# Fitting a minibinder to a bacterial PHP domain-containing protein

How does a binder cover a greasy patch ringed by charges? Burying nonpolar surface is favorable, but stripping water from a charged group is costly unless a partner replaces it. This site on a bacterial PHP domain-containing protein poses that problem, with leucine and aromatic side chains lying beside glutamates, lysine and arginine.

Target sequence: MNVIQTFRRGGILKLDLHTHCMEATGMVAYPSIDLVRKIVKRVNDRGLDGIAITEHDDKEYGFRVKKIVDKSLDSQILIIPGREITVKEMGWAEMVELFLPNGSTFRFLPHPSYPYPGDDGFEYDMNLLQGIEIGNALHDRQINKKRVKEISKKYNLILLKNSDAHTLDEIGSFHNEISLEELYLFTKYSLG

Starting minibinder, 64 residues: GLSEKEIEELVAKYVSKFIKEGFSALEAHDELVEELKENGVSEEEIIKQSRLLLLILFSWKRAQ

The two are predicted to dock like this:
Amino acid sequence: MNVIQTFRRGGILKLDLHTHCMEATGMVAYPSIDLVRKIVKRVNDRGLDGIAITEHDDKEYGFRVKKIVDKSLDSQILIIPGREITVKEMGWAEMVELFLPNGSTFRFLPHPSYPYPGDDGFEYDMNLLQGIEIGNALHDRQINKKRVKEISKKYNLILLKNSDAHTLDEIGSFHNEISLEELYLFTKYSLG
Amino acid sequence: GLSEKEIEELVAKYVSKFIKEGFSALEAHDELVEELKENGVSEEEIIKQSRLLLLILFSWKRAQ
């Protein structure tokens, strides 16, 4: 149990679960401690407890940042490694994967747009997903909020709001109040 | 299997155990899943109902 999680109300953390920090920092794949300090400063300046780092098609950058934060910066913020991928078999829908500290993978549908799950016979395997974005600071206008609420209710998905940051200034523009416990439990029972 | 009403009653039972009887969210989740399995509820319905339980529990927890 990290200290941040211990001091929050019932383990609830302020988390931005959708960021592109490698793009935000000039596509430097192997960041220095000083570069990571800039990321950490922005997270702290926004009053966040942590972020997920979800680069396009690259799961390794987030782990590299986490390693530096944990080994050199006292784990002062939570880093959740992840990635954002495009799934051709689901009509080129994007999916965000979060590689949680307990080794499980939490999946959500980012910035949904037409076609939505269930539209015109189009189906995703909704049992693979645990969440759906109702807010995305970068792409918020394309999201049909009413439709996302209906999908969340039908499939019991966590509603998320994230920045989709591509600059350091964008980090934390939206965030969630959510615990690691909640994320873990949504992944615990799934078709597998 | 169970009727829709019987499943609703089981979900309500485990919400009550969490709120009133000191169950952890993990305990409430795992015991609901096991009880649904024992009664022959389909995998798809167990996923749906266990997630519904979690949404309720964590919404309540955030409201405290």

All structures and binding outcomes here are computed predictions, with no experiment behind them.

The binder meets the target through its second and third helices. Each candidate makes one or more swaps in the reference, the best binder so far.

## p.Leu54Trp

Binder Leu54, in helix 3, rests against target Leu185 and Phe186. Against the reference, p.Leu54Trp likely loses heavily on binding. Tryptophan keeps those partners and hydrogen bonds to the Leu185 backbone, but binder Leu26, Phe58 and Lys61 lose contacts. The larger ring probably disturbs the surrounding fit.

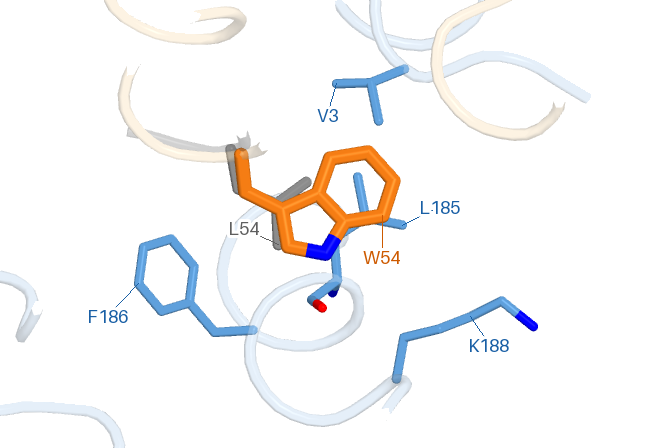
Binder p.Leu54Trp beside target Leu185 and Phe186, with the old side chain gray, the new one orange and target residues blue. These views use one predicted model apiece and draw its polar contacts as dashes; the text goes by what most predictions agree on, which may be fewer bonds.

## p.Leu26Glu

Binder Leu26, in helix 2, touches target Leu185 and Lys188. The predicted outcome of p.Leu26Glu is a gain in binding, and this candidate becomes the reference. Glutamate still touches Leu185 while forming salt bridges with target Arg9 and Lys188. Its carbon stem apparently preserves packing while its tip satisfies the basic rim.

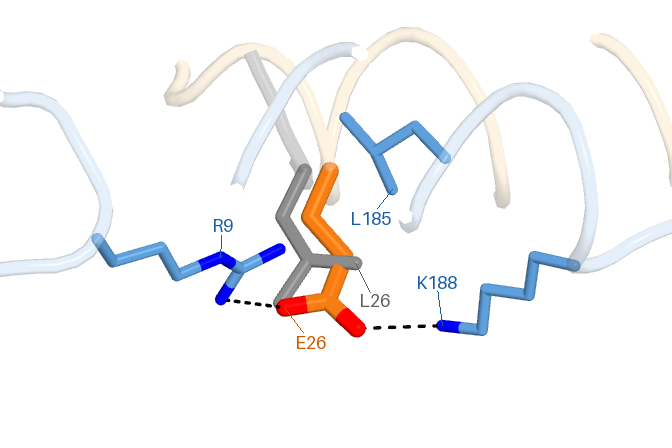
Binder p.Leu26Glu with target Arg9, Leu185 and Lys188.

## p.Lys37Val and p.Phe58His

Binder Lys37 leans on target Tyr189, and binder Phe58 spans target Glu181, Glu182 and Leu185. With p.Lys37Val and p.Phe58His, the modelled grip is greatly loosened. Valine hardly reaches Tyr189. Histidine meets target Ile158 and hydrogen bonds to Glu182, but leaves Glu181 and Leu185. Lost packing at either position could be responsible.

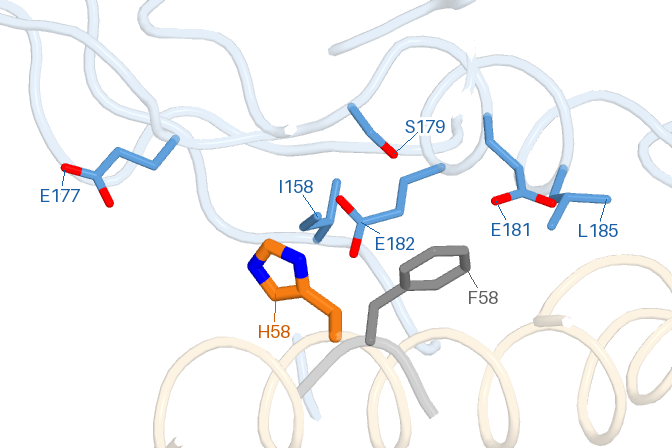
Binder p.Phe58His with target Ile158, Glu181, Glu182 and Leu185.

## p.Phe58Leu

Here only binder Phe58 changes, the ring covering target Glu181, Glu182 and Leu185. Against the reference, p.Phe58Leu is predicted to lose by a wide margin. Leucine retains only Glu182, and binder Lys61 moves its salt bridge from Glu181 to Glu182. Being nonpolar seems insufficient without the ring's breadth.

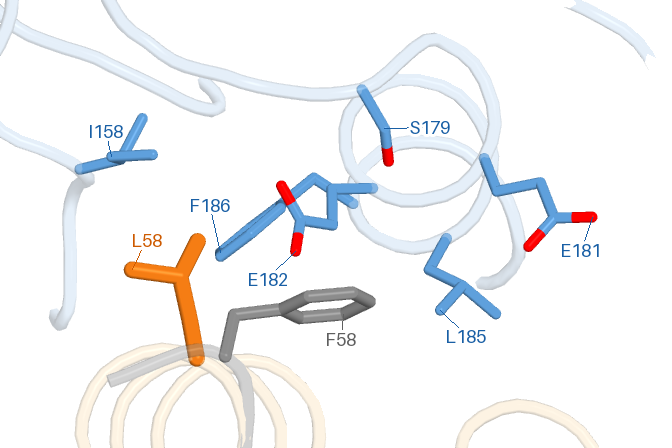
Binder p.Phe58Leu with target Glu181, Glu182 and Leu185.

## p.Ala25Leu and p.Leu52Ser

Binder Ala25 grazes target Glu181 and Leu185, while binder Leu52 lies against target Asn156. The computed outcome of p.Ala25Leu with p.Leu52Ser is a large loss of binding. Leu25 reaches Leu185, serine nearly loses Asn156, and the binder shifts, giving up helix 2 contacts with target Lys188 and Tyr189. Added bulk may displace it, though the swaps cannot be separated.

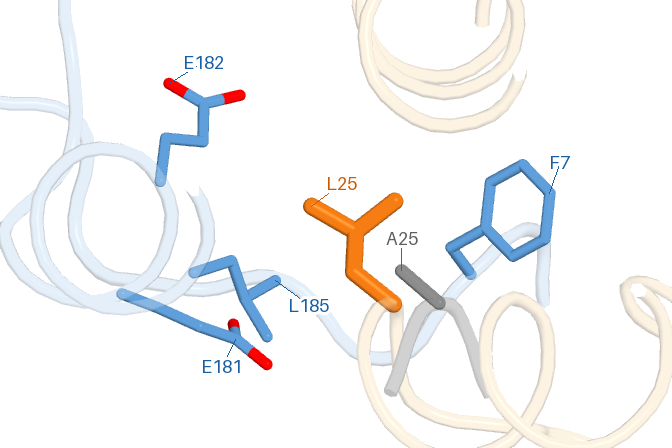
Binder p.Ala25Leu with target Phe7, Glu181 and Leu185.

## p.Phe58Arg

Binder Phe58 sits against target Leu185 and the acidic Glu181 and Glu182. The binder is altered by p.Phe58Arg, and its predicted grip is much loosened. Arginine forms a salt bridge with Glu182, touches target Ile158 and hydrogen bonds to the target's Glu177 backbone. These gains apparently cannot repay leaving Leu185 and Glu181, which also loses its salt bridge with binder Lys61.

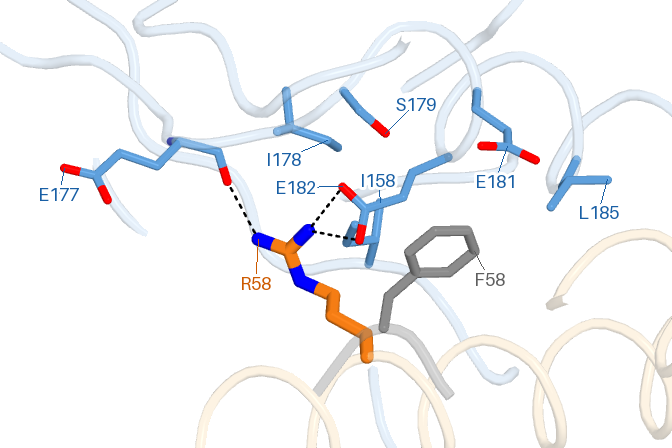
Binder p.Phe58Arg with target Ile158, Glu177, Glu182 and Leu185.

## p.Val33Ile and p.Leu52Trp

Binder Val33 contacts target Tyr189, and binder Leu52 contacts target Asn156. Against the reference, p.Val33Ile with p.Leu52Trp likely ties on binding, so neither is carried forward. Both larger side chains keep the same partners, suggesting that the extra bulk finds little more to cover.

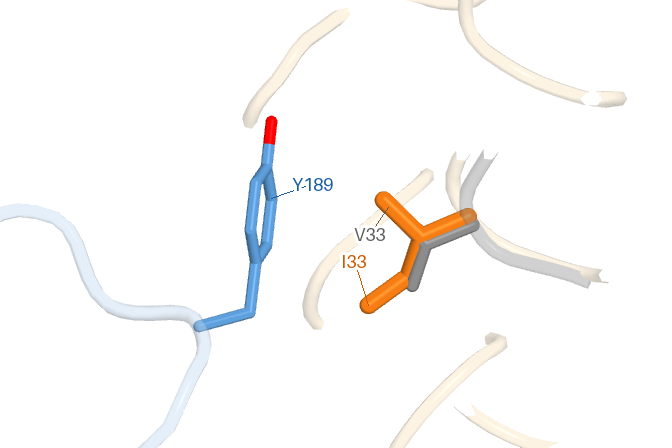
Binder p.Val33Ile with target Tyr189.

## p.Glu26Leu and p.His29Phe

Binder Glu26 pairs with target Arg9 and Lys188 and touches Leu185; binder His29 also meets Lys188. The expected outcome of p.Glu26Leu with p.His29Phe is a loss of binding. Phenylalanine adds contact with target Tyr189, but leucine cannot form salt bridges. Since leucine has already fared worse than glutamate here, that reversal is the likely cause.

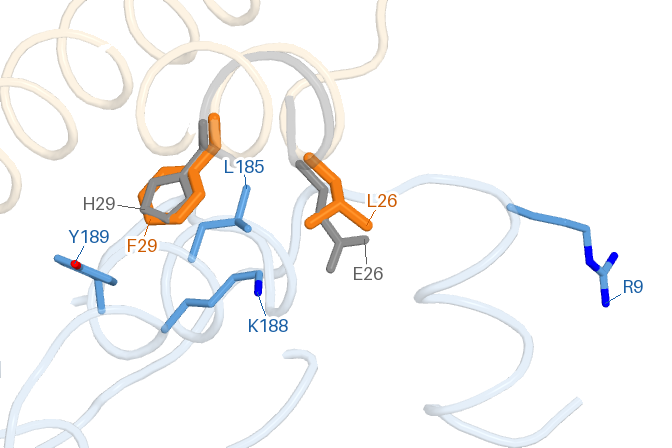
Binder p.Glu26Leu and p.His29Phe with target Arg9, Leu185, Lys188 and Tyr189.

## p.Arg51Asn

Binder Arg51 hydrogen bonds to the backbone of target Asn127 and Leu129 and lies against Phe186. After p.Arg51Asn, the modelled grip stays about as it was, and the reference keeps arginine. Asparagine retains only the Phe186 contact. The hydrogen bonds may be worth little because water can replace them.

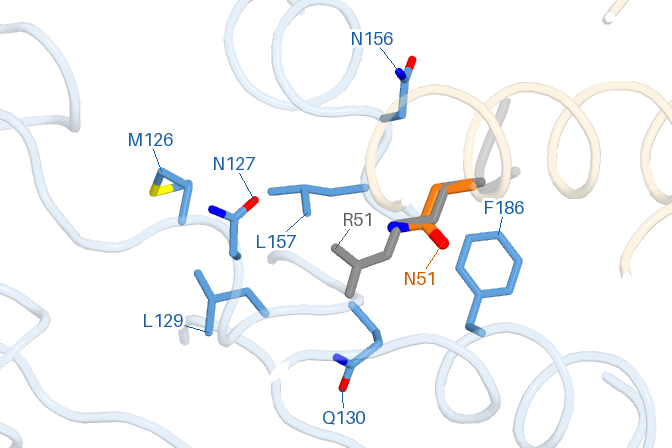
Binder p.Arg51Asn with target Asn127, Leu129 and Phe186.

## p.Asp30Thr and p.Ile47Arg

Binder Asp30 forms a salt bridge with target Lys188, and binder Ile47 touches target Asn127 and Tyr189. Against the reference, p.Asp30Thr with p.Ile47Arg likely loses on binding. Threonine gives up the bridge. Arg47 keeps isoleucine's partners and hydrogen bonds to Asn127, but binder Arg51 lets go of that residue. The exchange plausibly leaves the missing charge pair uncompensated.

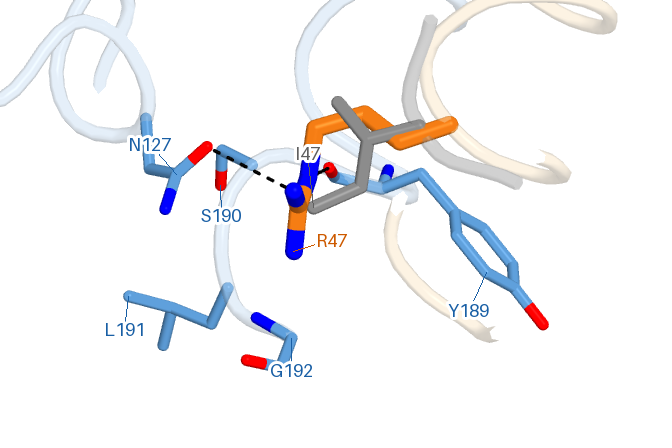
Binder p.Ile47Arg with target Asn127 and Tyr189.

## p.Arg51Glu and p.Phe58Val

Binder Arg51 reaches target Asn127, Leu129 and Phe186, while binder Phe58 covers target Glu181, Glu182 and Leu185. The predicted outcome of p.Arg51Glu with p.Phe58Val is a large loss of binding. The binder docks differently, with glutamate skimming target Phe7 and Arg9, and valine against target Ile4. Losing the ring may suffice to explain this, although the charge reversal could contribute.

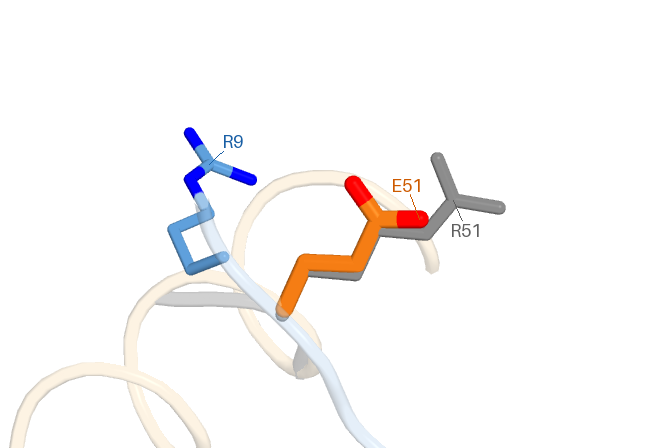
Binder p.Arg51Glu near target Arg9, with the old binder superimposed on the candidate's pose.

## p.Leu54Ile and p.Lys61Gln

Binder Leu54 covers target Leu185 and Phe186, and binder Lys61 pairs with target Glu181. With p.Leu54Ile and p.Lys61Gln, the computed grip is loosened. Isoleucine keeps leucine's partners, whereas glutamine finds no lasting contact. The missing salt bridge is a plausible cause, but so is isoleucine's branching close to the helix backbone.

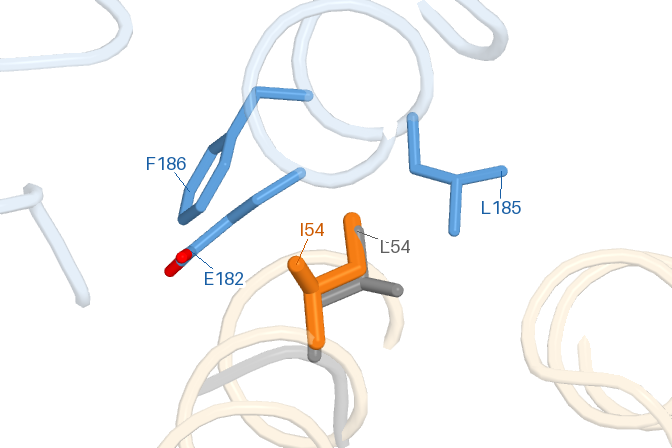
Binder p.Leu54Ile with target Glu182, Leu185 and Phe186.

## p.Asp30Ala and p.Leu54Ile

Binder Asp30 pairs with target Lys188, near where binder Leu54 meets target Leu185 and Phe186. Against the reference, p.Asp30Ala with p.Leu54Ile likely loses on binding. Alanine falls out of contact, and isoleucine again keeps leucine's partners. This candidate and the previous one each remove a salt bridge, but they share p.Leu54Ile, so the blame remains unsettled.

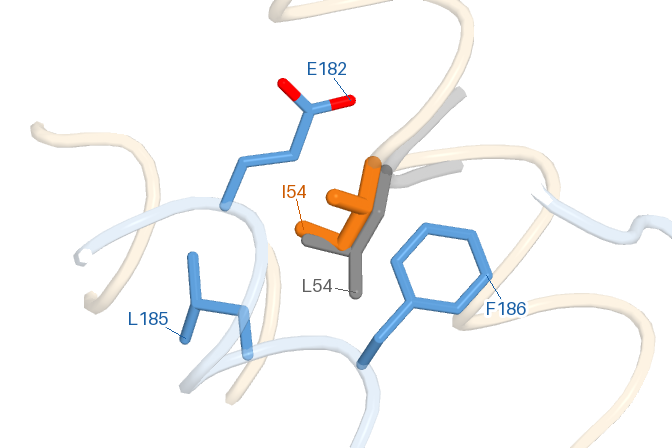
Target Glu182, Leu185 and Phe186 around binder p.Leu54Ile.

## p.Val33Ile and p.Ile47Leu

Binder Val33 and Ile47 both touch target Tyr189, and Ile47 also meets target Asn127. The predicted outcome of p.Val33Ile with p.Ile47Leu is a gain in binding, and both swaps enter the reference. They keep those contacts, and leucine extends to target Leu191, although binder Lys37 and Glu43 leave Tyr189. The added nonpolar contact may explain the gain, but neither swap is tested alone.

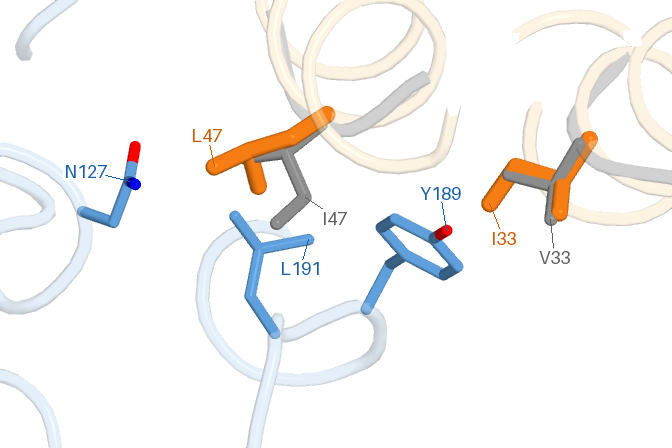
Binder p.Ile47Leu and p.Val33Ile with target Asn127, Tyr189 and Leu191.

## p.Leu47Val and p.Arg62His

Binder Leu47 touches target Asn127, Tyr189 and Leu191, and binder Arg62 forms a salt bridge with target Glu182. After p.Leu47Val and p.Arg62His, the modelled grip is sharply loosened. Valine trades Asn127 for target Ser190. Histidine touches target Ile12 and hydrogen bonds to Glu182 in place of the bridge. Shorter reach and lost charge may both matter.

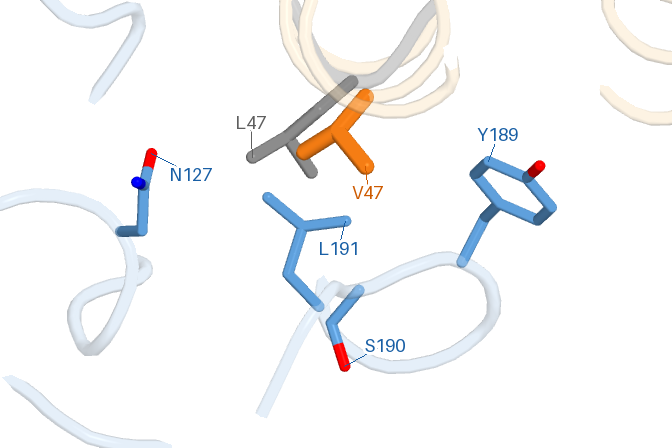
Binder p.Leu47Val with target Asn127, Tyr189, Ser190 and Leu191.

## p.Leu55Met

Binder Leu55 nestles against target Asn156, Ile158 and Phe186. Against the reference, p.Leu55Met likely ties on binding, and leucine stays. Methionine keeps these partners and adds target Leu157. Its greater flexibility may offset the extra contact.

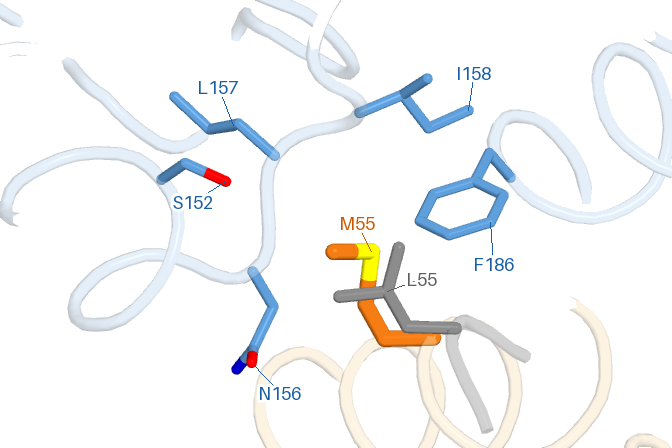
Binder p.Leu55Met with target Asn156, Leu157, Ile158 and Phe186.

## p.Glu44Ser

Binder Glu44 only brushes target Leu191. The expected outcome of p.Glu44Ser is no real change in binding, and the swap is not kept. Serine's contact is just as marginal, suggesting that this position contributes little.

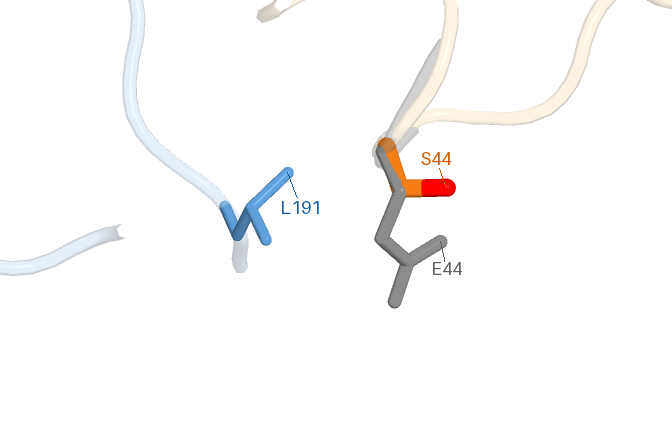
Binder p.Glu44Ser with target Leu191.

## The resulting design

The best design carries p.Leu26Glu, p.Val33Ile and p.Ile47Leu. It is predicted to bind far better than the starting binder, and its interface is modelled with confidence.

Final sequence: GLSEKEIEELVAKYVSKFIKEGFSAEEAHDELIEELKENGVSEEEILKQSRLLLLILFSWKRAQ

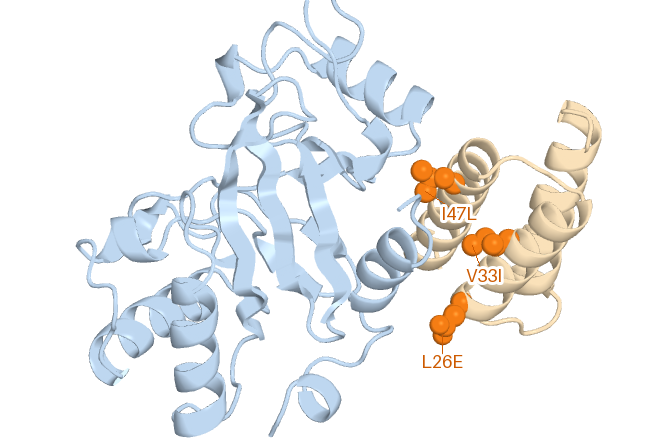
The whole final complex, with the target pale blue, the binder pale orange and side chains that differ from the start as orange spheres.

## What this target wants

The predictions favor a nonpolar core of well-matched shapes. The clearest case is binder Phe58, lying across target Glu181, Glu182 and Leu185, where leucine or arginine alone does far worse. Binder Leu54 suits target Leu185 and Phe186, while position 55 accepts leucine or methionine. Around target Tyr189 and Leu191, the favored binder combination is Ile33 with Leu47.

At the rim, the predictions favor complementary charge, above all binder Glu26 facing target Arg9 and Lys188. Binder Asp30, Lys61 and Arg62, paired respectively with target Lys188, Glu181 and Glu182, also look worth keeping, although each is removed only alongside another swap. Binder position 51 tolerates asparagine, which still meets target Phe186, and position 44 tolerates serine.

The predictions argue against replacing the binder's phenyl ring at 58, forcing tryptophan into 54 and stripping charges from the rim, and more tentatively against enlarging Ala25 while shrinking Leu52. They favor adding polar partners where the existing packing survives.